# Editing a nanobody against a glycoside hydrolase

The nanobody in this study covers a mostly helical surface, with a few adjoining loop residues, on a glycoside hydrolase family 5 domain-containing protein from Acrobeloides nanus. All structures and outcomes here come from a structural model, so they are plausible predictions that no experiment has checked.

Target: MGTEFTTSNAANQLEMWQAETFDVELIDKELSLGQKLGMTTFRIFLHDLAYFQDPSGFKNRMNTVLSILDKYGLNAMFVFFAGGPVGSPKIGKQPKPLPAICNSVYLATPSGHDSQQAWPTLETYIKDVVGTFANDTRVLAWDMWNEPNNEPSATNILLPMVFDWARSVNPIQPLTTPLWRNEYIGNDRYTVIEQLQINSSDVISFHKQDGSPYLLEEAQITKRLNGKGETRDQH

Starting nanobody: EVKLVESGGGLVQPGGSLRLSCAASGSPVSEYFMGWYRQTPGKQRDLVADIFISGETNYGDSVKGRFTISRDNTKNTVYLQMNSLKPEDTAVYYCYGLSANYVAYWGQGTQVTVSS

Predicted complex (target, then binder):
């Protein structure tokens, strides 16, 4: 059973991960509550700007979060990339969120993915982070891109590259990229980007299939694709 | 606007050394994730070295121990010291930078040729 985790003091990924606002005591408290609520896995969003600011510090803070999760018998699914309403993120102090609107200041990552000039830096980021934790059993899976089917322009080219970079460092954990759909979909109903997501993933995952916070991101669901496509098991 | 200008390329014998320079204008190099990539004809661009905003460095596997990236904030310049050069180091070397607000910049490239 899993859910997304960002500390209550952090409006976005940079407030979560930057050294100045990374709050170990609050993370510990809030993850302990997750365990008491019966959670087993948390999806935890990263941001590449926090890495480029301070790669060793960023990875040390990831290790700190993993140590706290492990103390409570919890696992992590780290999420590399995602869309967000802030398309031009900046390191430093983050703006306040809009009242009553969740994720109003959430940061796109990679920002400006339509700008191929920044793509070479993403190889460094993916290989270093995945490679550092490649044999770490506290990481249940790597979510390479949250719902990339909402960002179809340059994502068709970049998504396979991101998977290739992660695979090149031989992680023991499966790689995935979740689809967002309100209903079950078959192979003949997939868009081009959704087919890339399925073909690239070791584990097929879905978001919010019926509105339950626990349904599609269960880290214990493992599917192997034979011959490229979603298989609906019938026995 | 940031501009990156490479210099220091040329022809060198195997086992020799070169130092590449990447001079930046428009913004301090200390605020950037900077580095070098190289490309040979018909191949994809390869990572050579990175220097992070923190000053931490990272190297491609084929150049570790032979190449050193450094940053001189007073000259607003990033350097690549290349020692023990091999014919397989022959490429166009590109400087790049990524700003704190996620804008990427590339230089025009400088040719390095390692041959007898």

Residues are numbered sequentially along each chain, not by an antibody scheme. Each mutant is built on the best design so far and compared with it.

## I53L and Y102I

How do leucine at CDR2 position 53 and isoleucine at CDR3 position 102 affect the starting design?

Prediction: The mutant is predicted to bind far worse, with no reliable placement on the target. Binder Ile53 originally touches target Gln53, while Tyr102 hydrogen-bonds to target Asp48 and lies against Leu49, Pro110 and Ser111. Losing tyrosine's ring and hydroxyl may be costly, but either edit could be responsible.

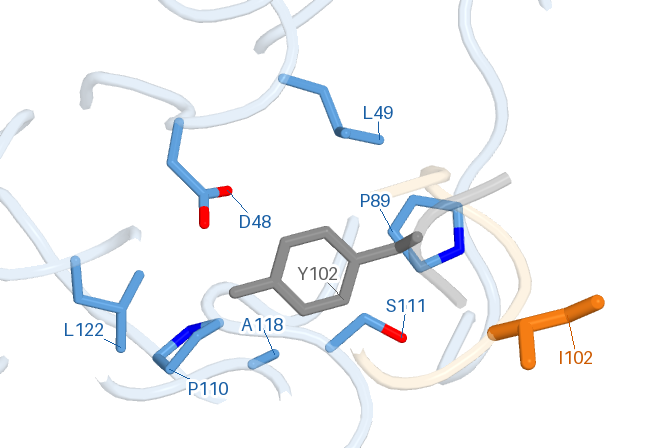
Y102I, laid onto the earlier pose near target Asp48, Leu49 and Ser111, with the old side chain gray, the new one orange and target residues blue. These views use one predicted model apiece and draw its polar contacts as dashes; the discussion ignores those that don't recur across predictions.

## N58F

What happens when phenylalanine replaces Asn58 in CDR2?

Prediction: This edit is predicted to be very helpful, and it is carried forward. Asparagine only grazes target Thr124, whereas the ring rests against Thr124, Lys127 and Asp128, probably covering the nonpolar parts of these helix side chains. Framework Tyr37 and Leu47 also gain contact with target Glu123, although CDR3 loses some packing.

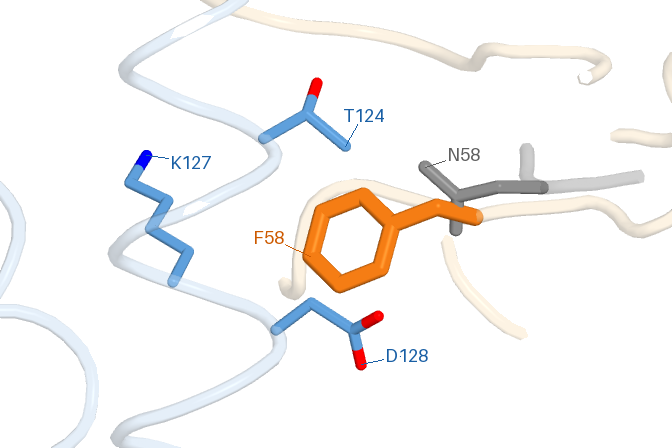
N58F beside target Thr124, Lys127 and Asp128.

## F33M and Y96Q

How does the design respond to methionine at CDR1 position 33 and glutamine at CDR3 position 96?

Prediction: It underperforms in silico. Binder Phe33 touches target Phe52, Thr121 and Thr124, and methionine keeps only Phe52. Gln96 trades tyrosine's packing on target Thr121 for a hydrogen bond to the Gln117 backbone. Binder Asp50 also loses its bond to target Thr124. Thinner coverage of these threonines may explain the decline.

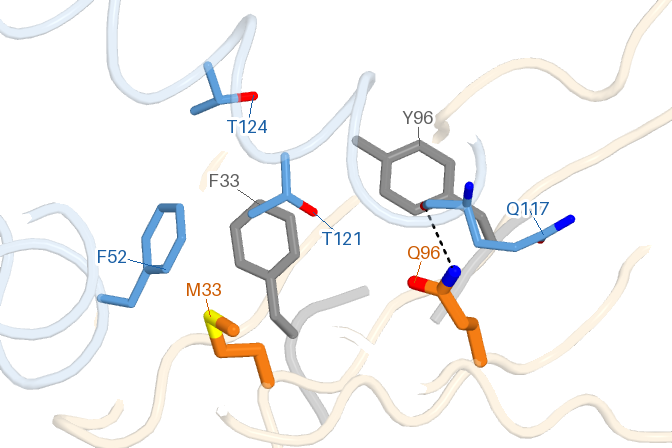
F33M and Y96Q with target Phe52, Gln117, Thr121 and Thr124.

## E56D and F58I

What follows from placing aspartate at 56 and isoleucine at 58, both in CDR2?

Prediction: Binding is predicted to be far worse. Like the glutamate it replaces, Asp56 touches target Pro55 and hydrogen-bonds to Ser56. Ile58, however, reaches only target Asp128, giving up Thr124 and Lys127. The contacts make the missing ring the likelier cause.

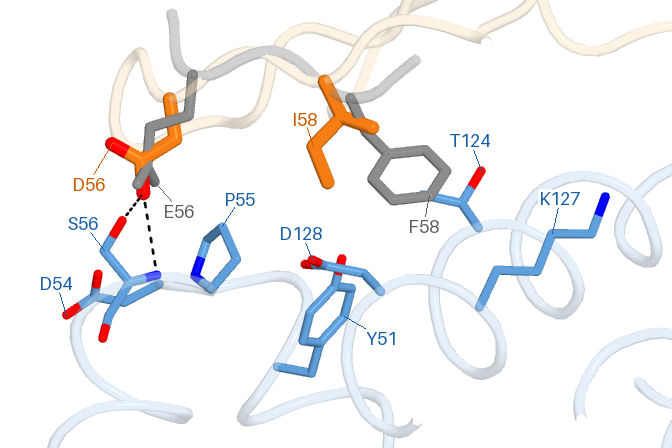
E56D and F58I with target Pro55, Ser56, Thr124, Lys127 and Asp128.

## F52V and F58N

How does CDR2 fare with valine at 52 and asparagine back at 58?

Prediction: The mutant underperforms badly in silico and finds no dependable pose. Binder Phe52 normally spans target Tyr51, Phe52, Pro55 and Thr124, and valine is probably too small to do so. The starting design docks with Asn58, which suggests that F52V does harm beyond the loss of Phe58.

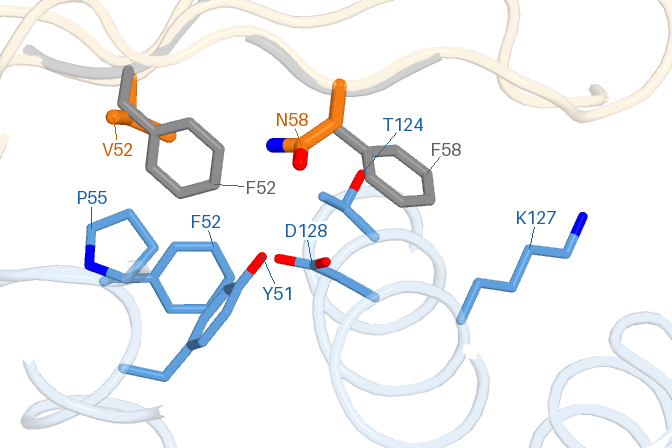
F52V and F58N, laid onto the earlier pose near target Tyr51, Phe52, Pro55 and Thr124.

## F52Y and A104T

What do tyrosine at CDR2 position 52 and threonine at CDR3 position 104 do?

Prediction: The pair is predicted to be very harmful, leaving the pose uncertain. Tyrosine adds a hydroxyl to the ring that lies against target Tyr51, Phe52 and Pro55. Threonine adds bulk where alanine meets target Gln117 and Ala118. Either site may lack room.

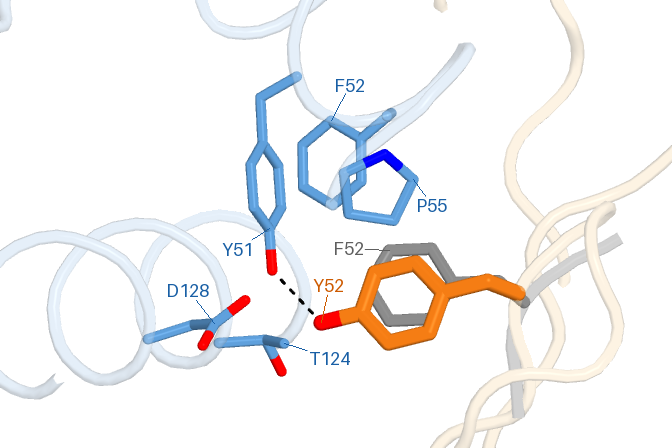
F52Y near target Tyr51, Phe52, Pro55 and Thr124.

## E56M and F58H

What results from methionine at 56 and histidine at 58 in CDR2?

Prediction: This mutant is predicted to bind much worse, and the model cannot place it confidently. Methionine removes a negative charge near target Asp54, but cannot match glutamate's hydrogen bonding to Ser56. Histidine is smaller and more polar than phenylalanine and may cover target Thr124 and Lys127 less well.

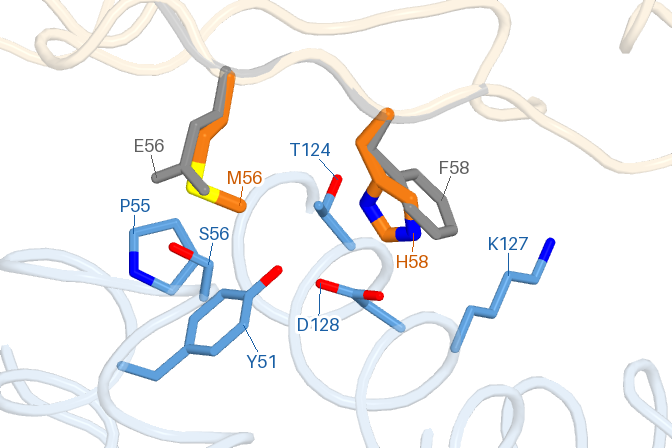
E56M and F58H, laid onto the earlier pose near target Ser56, Thr124 and Lys127.

## D50Y and E56T

How do tyrosine at 50 and threonine at 56 affect CDR2?

Prediction: Together they are predicted to be strongly harmful, and no convincing complex forms. Binder Asp50 hydrogen-bonds to target Thr124 at close quarters, where a large ring may not fit. Threonine may also be too short to take over Glu56's bond to target Ser56.

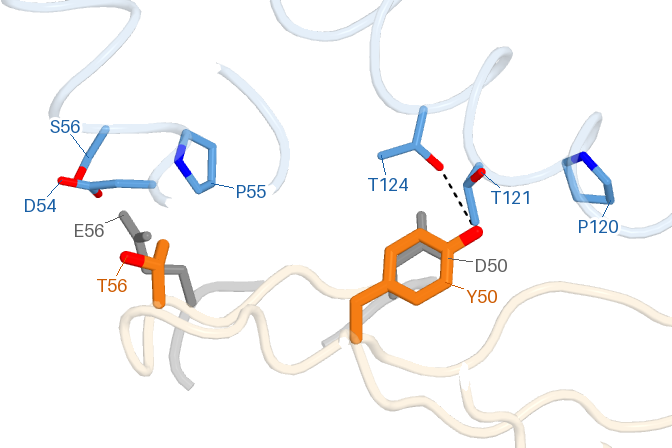
D50Y and E56T with target Pro55, Ser56, Thr121 and Thr124.

## D50L and F52Y

What if CDR2 carries leucine at 50 and tyrosine at 52?

Prediction: The mutant falls far behind in silico, without a trustworthy pose. Leucine resembles aspartate in shape, but its side chain cannot hydrogen-bond to target Thr124. Binder Tyr52 again accompanies a poor result, though it is never tested alone.

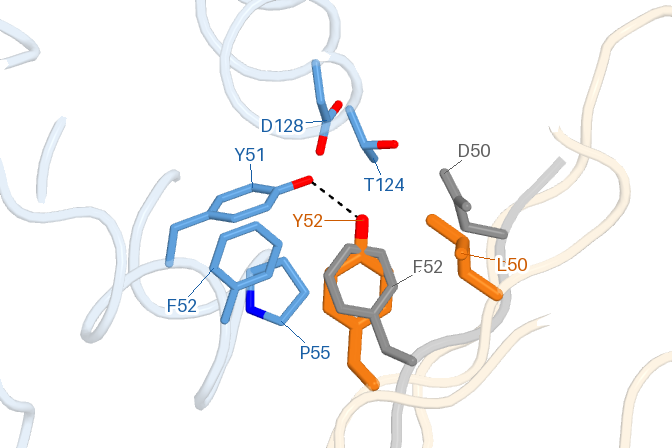
D50L and F52Y with target Tyr51, Phe52, Pro55 and Thr124.

## D50Q

What is the effect of glutamine alone at CDR2 position 50?

Prediction: The edit is predicted to be very harmful, and the pose becomes unreliable. Glutamine can form hydrogen bonds, but it is longer than aspartate and uncharged. Polarity alone therefore seems insufficient opposite target Thr124.

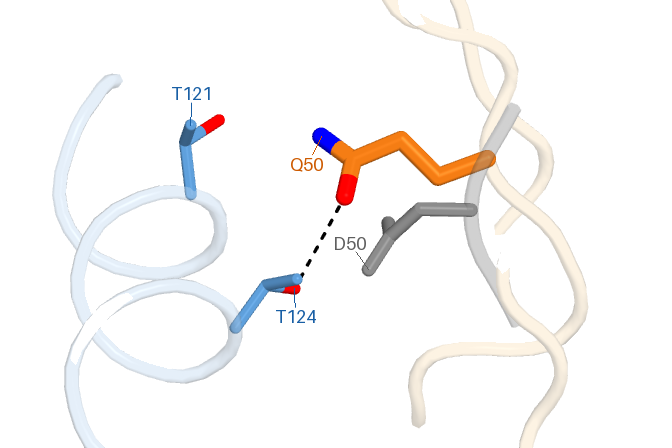
D50Q near target Thr121 and Thr124.

## D50T and L98F

How does threonine at CDR2 position 50 combine with phenylalanine at CDR3 position 98?

Prediction: The mutant is predicted to bind worse. Thr50 preserves the hydrogen bond and packing with target Thr124, suggesting that a short polar side chain fits. Phe98 keeps leucine's contact with target Thr121 and adds Ala118. These contacts do not explain the decline.

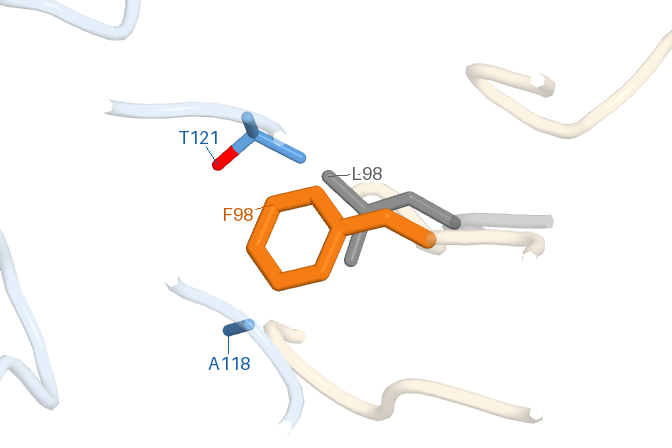
L98F beside target Ala118 and Thr121.

## F58N and Y102V

What comes of asparagine at CDR2 position 58 with valine at CDR3 position 102?

Prediction: The design underperforms by a wide margin in silico and has no settled pose. It gives up the rings that touch target Thr124, Lys127 and Asp128 on one side and Leu49 on the other. Since only Val102 separates it from the starting design, which docks, the tyrosine appears to matter.

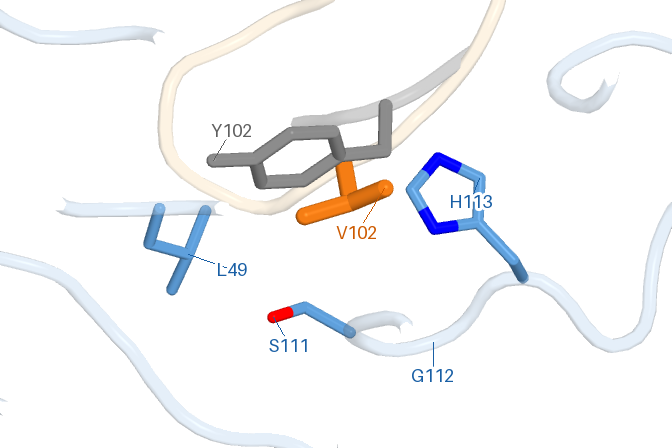
Y102V near target Leu49, Ser111, Gly112 and His113.

## F33I and E56D

How do isoleucine at CDR1 position 33 and aspartate at CDR2 position 56 perform?

Prediction: This mutant outperforms the best design so far in silico, and both edits are kept. Ile33 holds target Phe52 and Thr121 while releasing Thr124, and binder Tyr96 gains contact with target Pro120. Asp56 hydrogen-bonds to both the side chain and backbone of target Ser56, despite the like charge of nearby Asp54. Neither edit can take sole credit, but the result further implicates Ile58 in the earlier E56D and F58I mutant.

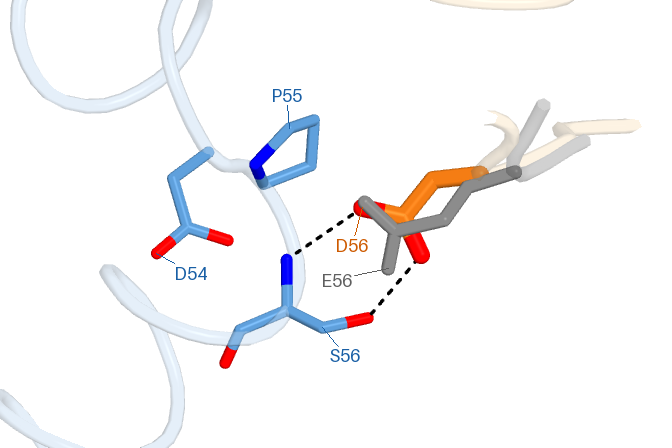
E56D beside target Asp54, Pro55 and Ser56.

## T57I and A100L

What changes with isoleucine at CDR2 position 57 and leucine at CDR3 position 100?

Prediction: The mutant is predicted to bind better, and both edits are retained. Position 57 makes no lasting target contact before or after. Ala100 has none by this stage either, but leucine reaches the hydrophobic target residues Phe52 and Ile91. Binder Tyr102 also regains its hydrogen bond to target Asp48, while Tyr37 loses its bond to Glu123. Leucine's packing is a plausible source of the gain, though the edits are not tested separately.

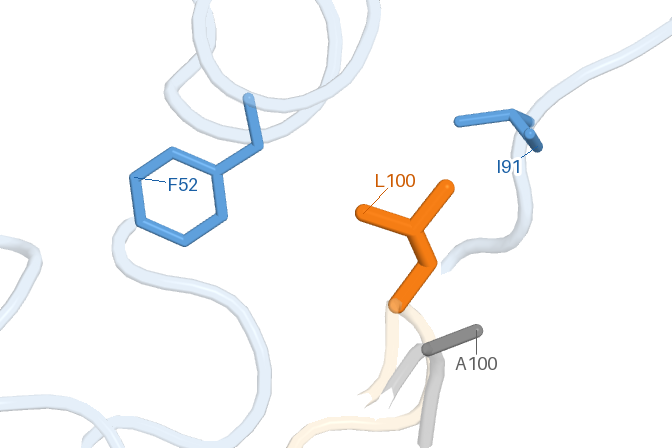
A100L beside target Phe52 and Ile91.

## The resulting design

The best design overall carries F33I, E56D, T57I, N58F and A100L. It is predicted to bind far better than the starting nanobody, with a confidently modelled interface.

Final nanobody: EVKLVESGGGLVQPGGSLRLSCAASGSPVSEYIMGWYRQTPGKQRDLVADIFISGDIFYGDSVKGRFTISRDNTKNTVYLQMNSLKPEDTAVYYCYGLSLNYVAYWGQGTQVTVSS

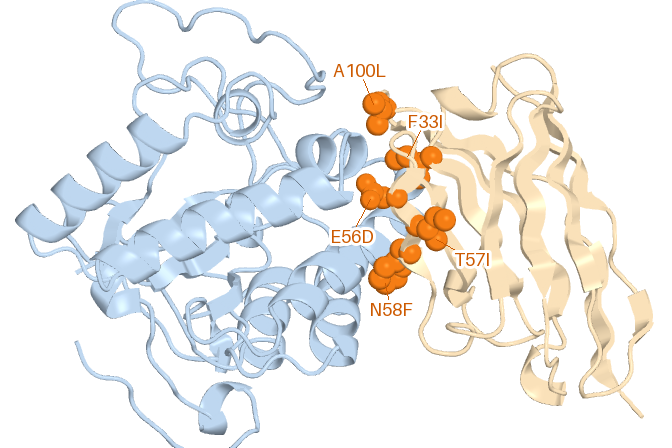
The final complex, with the target pale blue, the binder pale orange and side chains that differ from the start shown as orange spheres.

## What this target wants

The predictions favor broad packing on the helices, above all phenylalanine at binder position 58 against target Thr124, Lys127 and Asp128. They also favor keeping binder Phe52 against target Tyr51, Phe52 and Pro55, and binder Tyr102 at target Asp48 and Leu49. Binder Ile33, Leu98 and Leu100 supply hydrophobic contact around target Phe52, while Tyr96 meets target Pro120 and Thr121. Short hydrogen-bonding side chains suit the polar sites, with binder Asp50 facing target Thr124 and Asp56 facing Ser56.

The predictions argue against longer or nonpolar side chains at binder position 50, smaller ones at 52, 58 or 102, and possibly tyrosine at 52. Most of these warnings rest on paired edits, so they are less certain than the single-edit results for N58F and D50Q.